Target, a ferric uptake regulator family protein from Pedobacter: MEAKHGISRISRVILQYMEENGDGLDAETLWLELRKHGHRMCVCSVYINLKKLEKMKRLQKTQTADRKYVFALNK

Starting design, a 74-residue minibinder: GNANEKASDGELAKAIAEARRFLKNNVSLLKKGEDDKFDKKFDAILDKYKLSEAQRYIINKIMLPVAKEIVANQ

Computed backbone of the complex, before any changes:
């Protein structure tokens, strides 16, 4: 089975970041971390790709603390 | 020099208004998965203003709820 195929560049950046640096981030926090690592993308693109990855079951969305949603890699 | 100037409140308000219009008019790019094109156009809009990094952050924060509403209406 091929290691990867058929996902957007931004989704690949998100997955790679989480694999290398940790997951369980909300969209805004992830956006800021990506900027710190030189990835210049708007928060809207990050959020849309997080939702795409959740729909593809590459990520899971959970609610932590009061009313905050975070995204983590599916095991 | 003065390379780290920030936009006046009036300039920031103009940038916010233009960014809101841009999102509303270009949501189809995000829905089609043309994220790089969306981001390039968005950055070009913001680059017209002398925004500090804090001001760019404010604009992105304002746009996040709009993106969430778009997804919720699918």
């Amino acid at each position: 089975m091929e290691a990867k195929h058929g996902i957007s560049r931004i989704s690949r950046v998100i997955l790679q970041y989480m694999e290398e640096n940790g997951d369980g981030l909300d969209a805004e926090t992830l956006w800021l971390e990506l900027r710190k690592h030189g990835h210049r993308m708007c928060v809207c693109s990050v959020y849309i790709n997080l939702k795409k990855l959740e729909k593809m079951k590459r990520l899971q969305k959970t609610q932590t603390a009061d009313r905050k949603y975070v995204f983590a890699l599916n095991k | 020099g003065n390379a780290n100037e920030k936009a006046s409140d009036g300039e920031l308000a103009k940038a916010i208004a233009e960014a809101r219009r841009f999102l509303k008019n270009n949501v189809s790019l995000l829905k089609k998965g043309e994220d790089d094109k969306f981001d390039k156009k968005f950055d070009a809009i913001l680059d017209k203003y002398k925004l500090s990094e804090a001001q760019r952050y404010i604009i992105n924060k304002i746009m996040l709820p709009v993106a969430k509403e778009i997804v919720a209406n699918q």

The site centred on target Cys42, Val43 and Cys44, where a loop entered a helix. Target Trp31, Leu32, Tyr47 and Ile48 offered hydrophobic surface, bordered by charged Arg9, Glu28, Arg35 and Arg40. Binder helix 1 lay against target Cys44, helix 2 supplied aspartates and phenylalanines, and helix 3 ran across the target's aromatic residues. All structures and outcomes were computed, with no laboratory measurement. Each round was built on and compared with the best design so far, called the reference.

## Round 1: D36E

The predicted verdict on D36E was weaker binding. In binder helix 2, Glu36 kept the salt bridge to target Arg9 and added packing against Ile10. These contacts did not explain the decline, and the change was discarded.

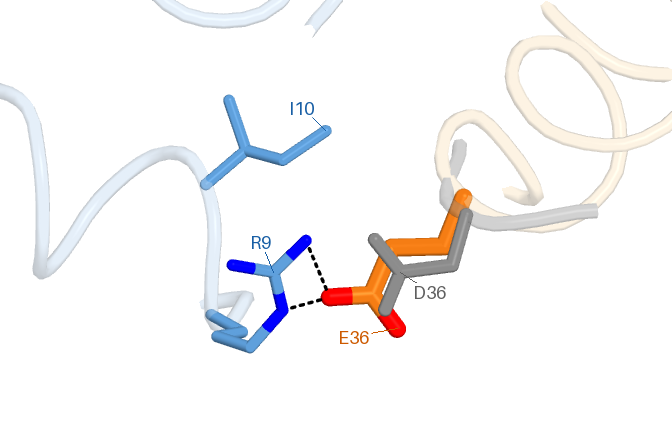
D36E beside target Arg9 and Ile10, with the old side chain gray, the new one orange and target residues blue. These views use one predicted model apiece and draw its polar contacts as dashes; some don't hold up in repeat predictions, and the text doesn't count them.

## Round 2: D43Q

Predicted affinity after D43Q stood about level with the reference, which was retained. Binder Asp43 had formed a salt bridge with target Arg40, whereas neutral glutamine only grazed it, suggesting that this ion pair contributed little.

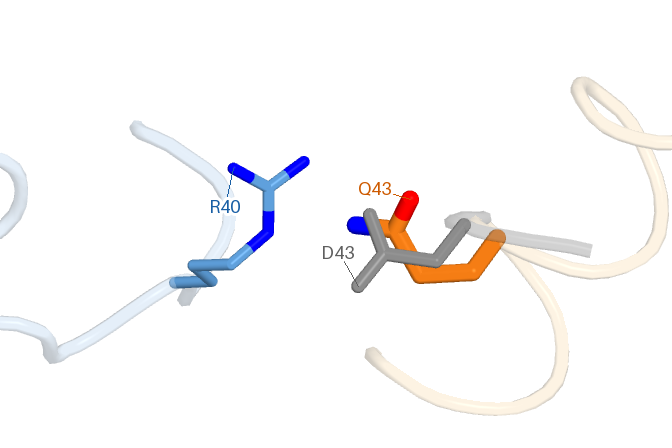
D43Q beside target Arg40.

## Round 3: G33E+E53D+V71I

Given G33E+E53D+V71I, the variant was expected to bind less well than the reference and was set aside. The shorter binder Asp53 lost the salt bridge to target Arg35, while loop position 33 remained marginal. Binder Ile71 kept target Tyr47 and exchanged Lys51 for Ile48. The lost bridge was a plausible cause but was not isolated.

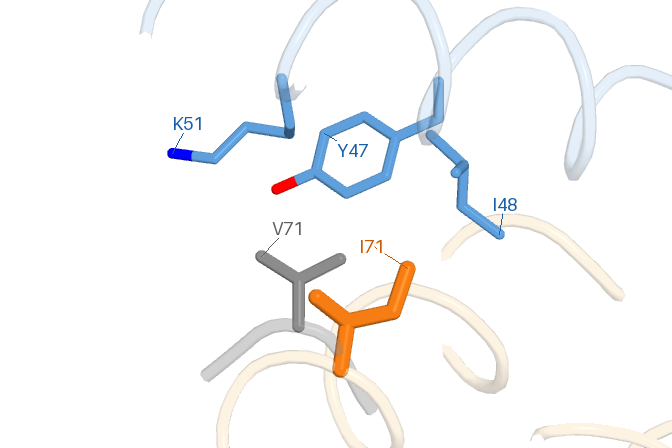
V71I with target Tyr47, Ile48 and Lys51.

## Round 4: D36Y+E53K+L64M

The D36Y+E53K+L64M variant was dropped, with far worse predicted binding. It could not be placed reliably on the target, so its contacts were unknown. Removing the acidic partners of target Arg9 and Arg35, one by charge reversal, may have been responsible.

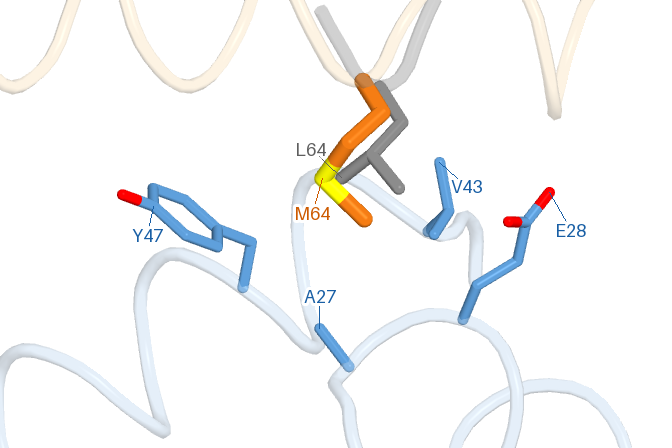
L64M with target Ala27, Glu28, Val43 and Tyr47.

## Round 5: D47Y+L64M

With D47Y+L64M, recognition of the target was predicted to deteriorate. Tyrosine at binder position 47 gave up the salt bridge to target Arg40 and found no stable partner. Binder Met64 kept target Val43 and Tyr47 and added Ala27. The effects could not be separated, and neither change was kept.

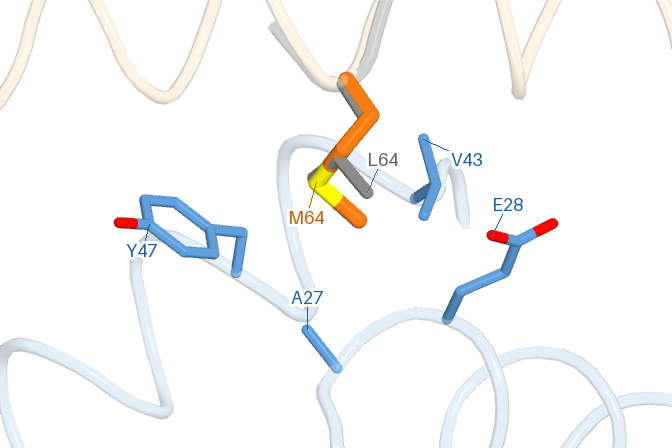
L64M near target Ala27, Glu28, Val43 and Tyr47.

## Round 6: N60D

The model suggested that N60D left affinity lower than before, and the reference stood. In binder helix 3, Asn60 had packed against target Trp31 and Val43 and hydrogen-bonded to the Val43 backbone. Aspartate retained only the Trp31 contact, probably because a carboxylate cannot donate a hydrogen bond as an amide does.

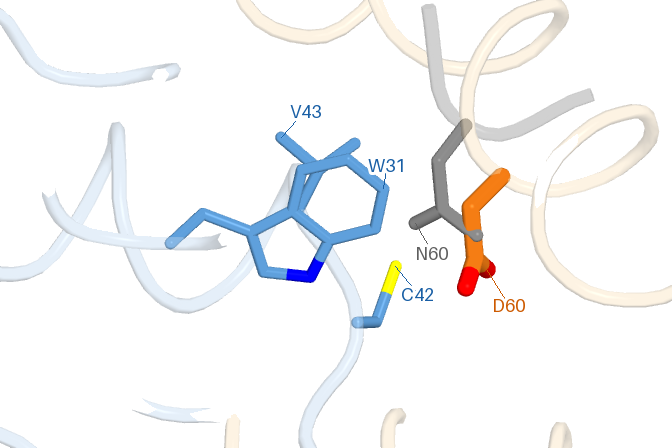
N60D with target Trp31, Cys42 and Val43.

## Round 7: L23V

The predicted verdict on L23V was greatly improved binding, making this the reference. Valine in binder helix 1 touched target Cys44, as leucine had. Elsewhere, binder Asp39 gained packing against target Cys42, and binder Leu64 against target Ala27. The smaller side chain may have let the binder settle more closely onto the site.

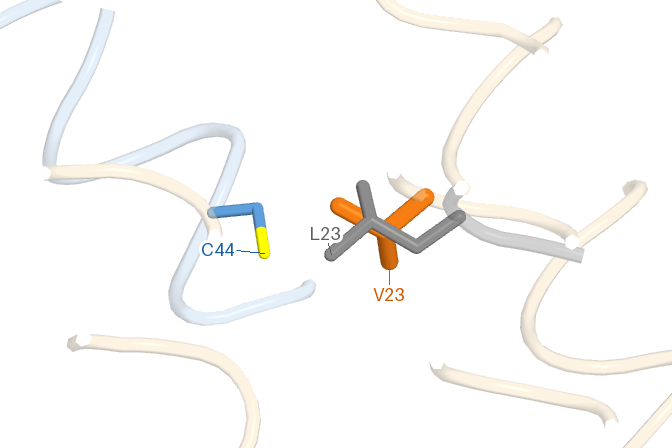
L23V beside target Cys44.

## Round 8: F42H

Predicted affinity after F42H stood far below that of the reference, and the change was rejected. Binder His42 still met target Cys42, but binder Asp39 lost its hydrogen bond to that residue's backbone. The larger, nonpolar phenyl ring may have supported this neighbouring bond.

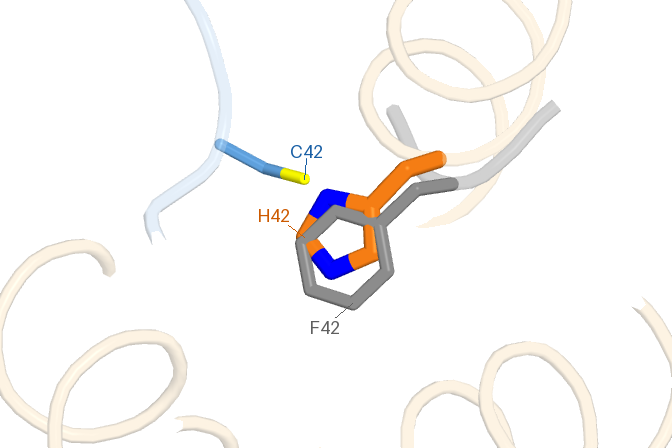
F42H beside target Cys42.

## Round 9: V71L

Given V71L, the variant was expected to roughly equal the reference in binding and was not adopted. Binder Leu71, late in helix 3, kept target Tyr47 and traded Lys51 for Ile48, apparently an even exchange.

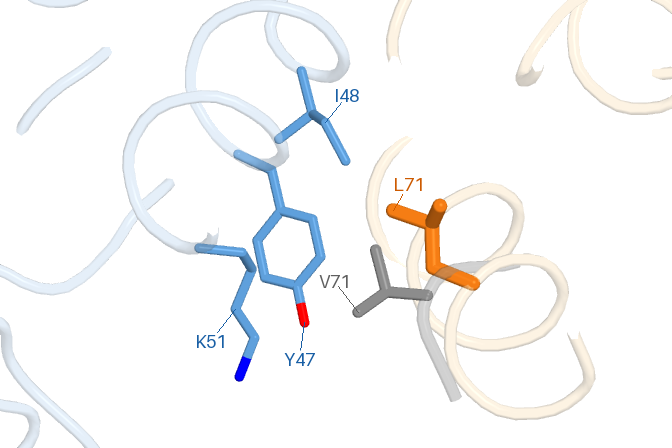
V71L with target Tyr47, Ile48 and Lys51.

## Round 10: R20K+A67L

The R20K+A67L variant was predicted to bind better and became the reference. Binder Ala67 had reached only target Cys44, whereas leucine also covered Tyr47 and Ile48. Binder position 20 made no lasting target contact with either side chain. Added hydrophobic packing was therefore the likelier explanation, although neither change was tested alone.

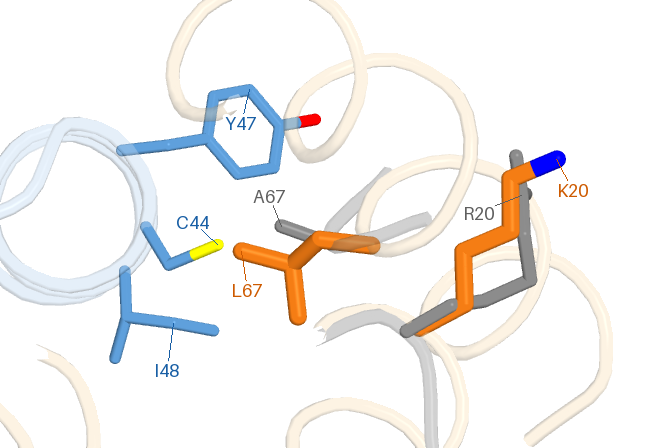
A67L and R20K, shown with target Cys44, Tyr47 and Ile48.

## Round 11: D39F

With D39F, recognition was predicted to deteriorate sharply, and the change was discarded. Binder Asp39 had hydrogen-bonded to target Ser45 and the Cys42 backbone. Phenylalanine packed in the same area but could make neither bond. The binder shifted, and its Val23 and Leu30 lost target Cys44, suggesting that the small polar residue had helped set its position.

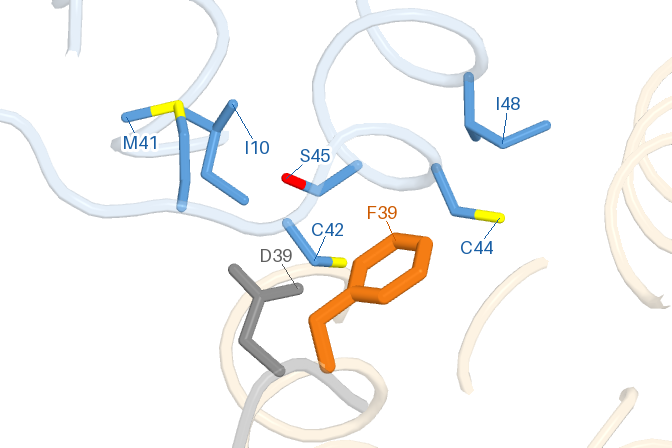
D39F among target Ile10, Met41, Cys42, Cys44, Ser45 and Ile48.

## Round 12: F38L+D43P+K68Q

The model suggested that F38L+D43P+K68Q left affinity much lower, so the reference stood. Binder Leu38 and Gln68 still met target Cys44 and Tyr47, respectively, while position 43 lost a faint contact with target Cys42. Binder helix 1 also lost packing against target Cys44 and Ser45. Proline may have distorted helix 2, though its effect was not isolated.

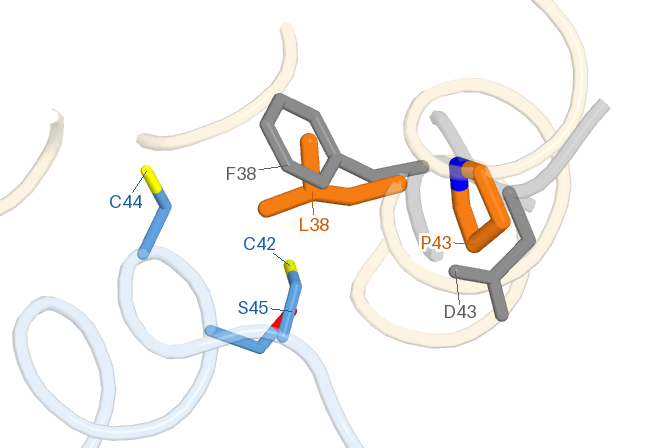
F38L and D43P with target Cys42, Cys44 and Ser45.

## Round 13: L64Y+L67F+K68L

The predicted verdict on L64Y+L67F+K68L was much weaker binding, and the set was rejected. All three binder positions still touched target Tyr47, and binder Tyr64 added target Ala27 and Glu28. The contacts gave no clear explanation, although two new aromatic rings may have crowded this face of helix 3.

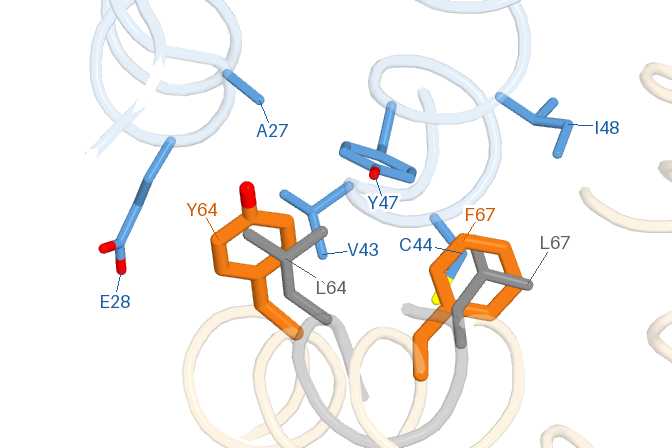
L64Y and L67F with target Ala27, Glu28, Val43, Cys44, Tyr47 and Ile48.

## Round 14: K32Q+Y57D+K61E

Predicted affinity after K32Q+Y57D+K61E stood about level with the reference, which remained in place. Binder Asp57 lost packing against target Leu32 but formed a salt bridge with Arg35. Binder Glu61 replaced a salt bridge to target Glu28 with an approach between like charges, and binder position 32 had no stable contact. Gains and losses may have cancelled.

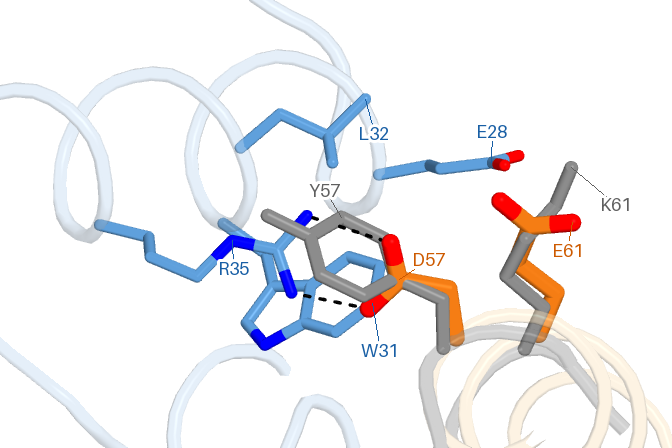
Y57D and K61E with target Glu28, Trp31, Leu32 and Arg35.

## Round 15: F38T+Y57D+K61L

Given F38T+Y57D+K61L, the variant was expected to fall far short of the reference in binding and was dropped. Binder Thr38 lost target Cys44, while binder Leu61 packed against target Glu28 and Trp31 without a salt bridge. Binder Asp57 again paired with target Arg35. Because round 14 had tolerated Y57D and loss of the Glu28 bridge, F38T was the likeliest cause, though unproven.

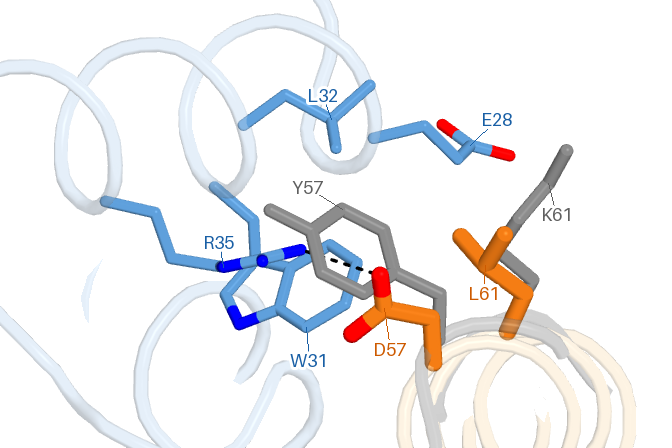
Y57D and K61L with target Glu28, Trp31, Leu32 and Arg35.

## Round 16: Y57I+M63L+V71L

The Y57I+M63L+V71L variant was kept, with better predicted binding. Binder Ile57 retained target Trp31 and Leu32 but lost the hydrogen bond to Arg35, while binder Glu53 gained a salt bridge to target Arg40. Binder position 63 still only brushed target Cys44. Binder Leu71 packed against target Tyr47 and Ile48, where valine had merely grazed Ile48. V71L alone had been neutral on an earlier reference, and no single change could be credited.

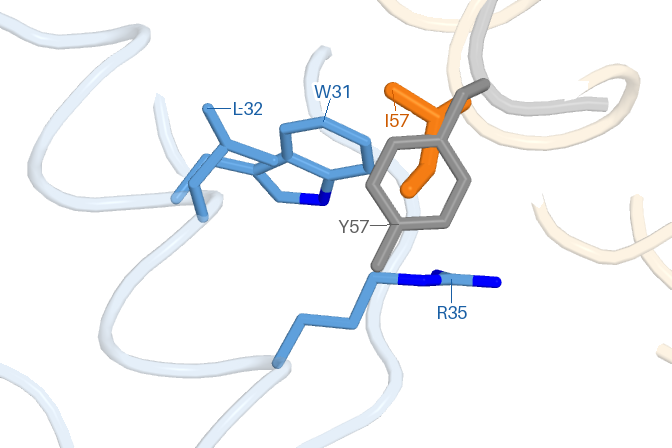
Y57I with target Trp31, Leu32 and Arg35.

## Resulting design and target preferences

The best design overall carried R20K+L23V+Y57I+M63L+A67L+V71L. It had a confidently modelled interface and was predicted to bind far better than the starting design.

Final sequence: GNANEKASDGELAKAIAEAKRFVKNNVSLLKKGEDDKFDKKFDAILDKYKLSEAQRIIINKILLPVLKEILANQ

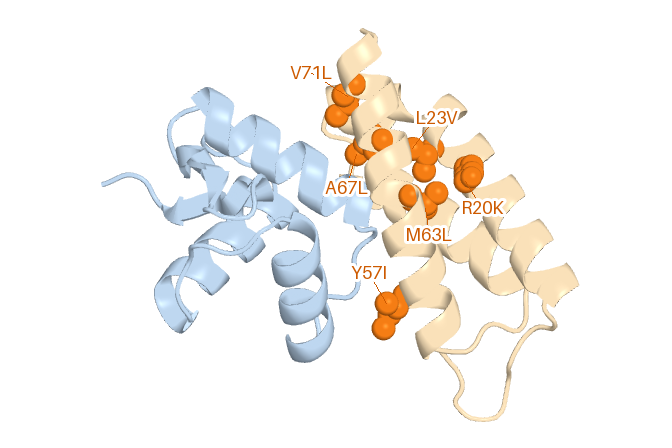
The whole final complex, with the target pale blue, the binder pale orange and side chains that differ from the start as orange spheres.

The predictions favored a close hydrophobic fit around target Cys42 and Cys44, supplied by a small valine at binder position 23, leucine at 30 and phenylalanines at 38 and 42. Within this patch they favored short polar residues bonded to the target backbone: binder Asp39 to target Cys42, and binder Asn60 to target Val43. Along helix 3, aliphatic residues suited the target's aromatic surfaces, with binder Ile57 against target Trp31 and binder Leu64, Leu67 and Leu71 around target Tyr47. At the rim, the preferred designs kept binder Asp36 opposite target Arg9 and binder Glu53 opposite target Arg35 and Arg40.

The predictions disfavored glutamate at binder position 36, phenylalanine at 39, histidine at 42 and aspartate at 60. Less certainly, since these came in combinations, they argued against smaller residues at 38, proline in helix 2, aromatic rings at 64 and 67, and loss of the salt bridges at 47 or 53.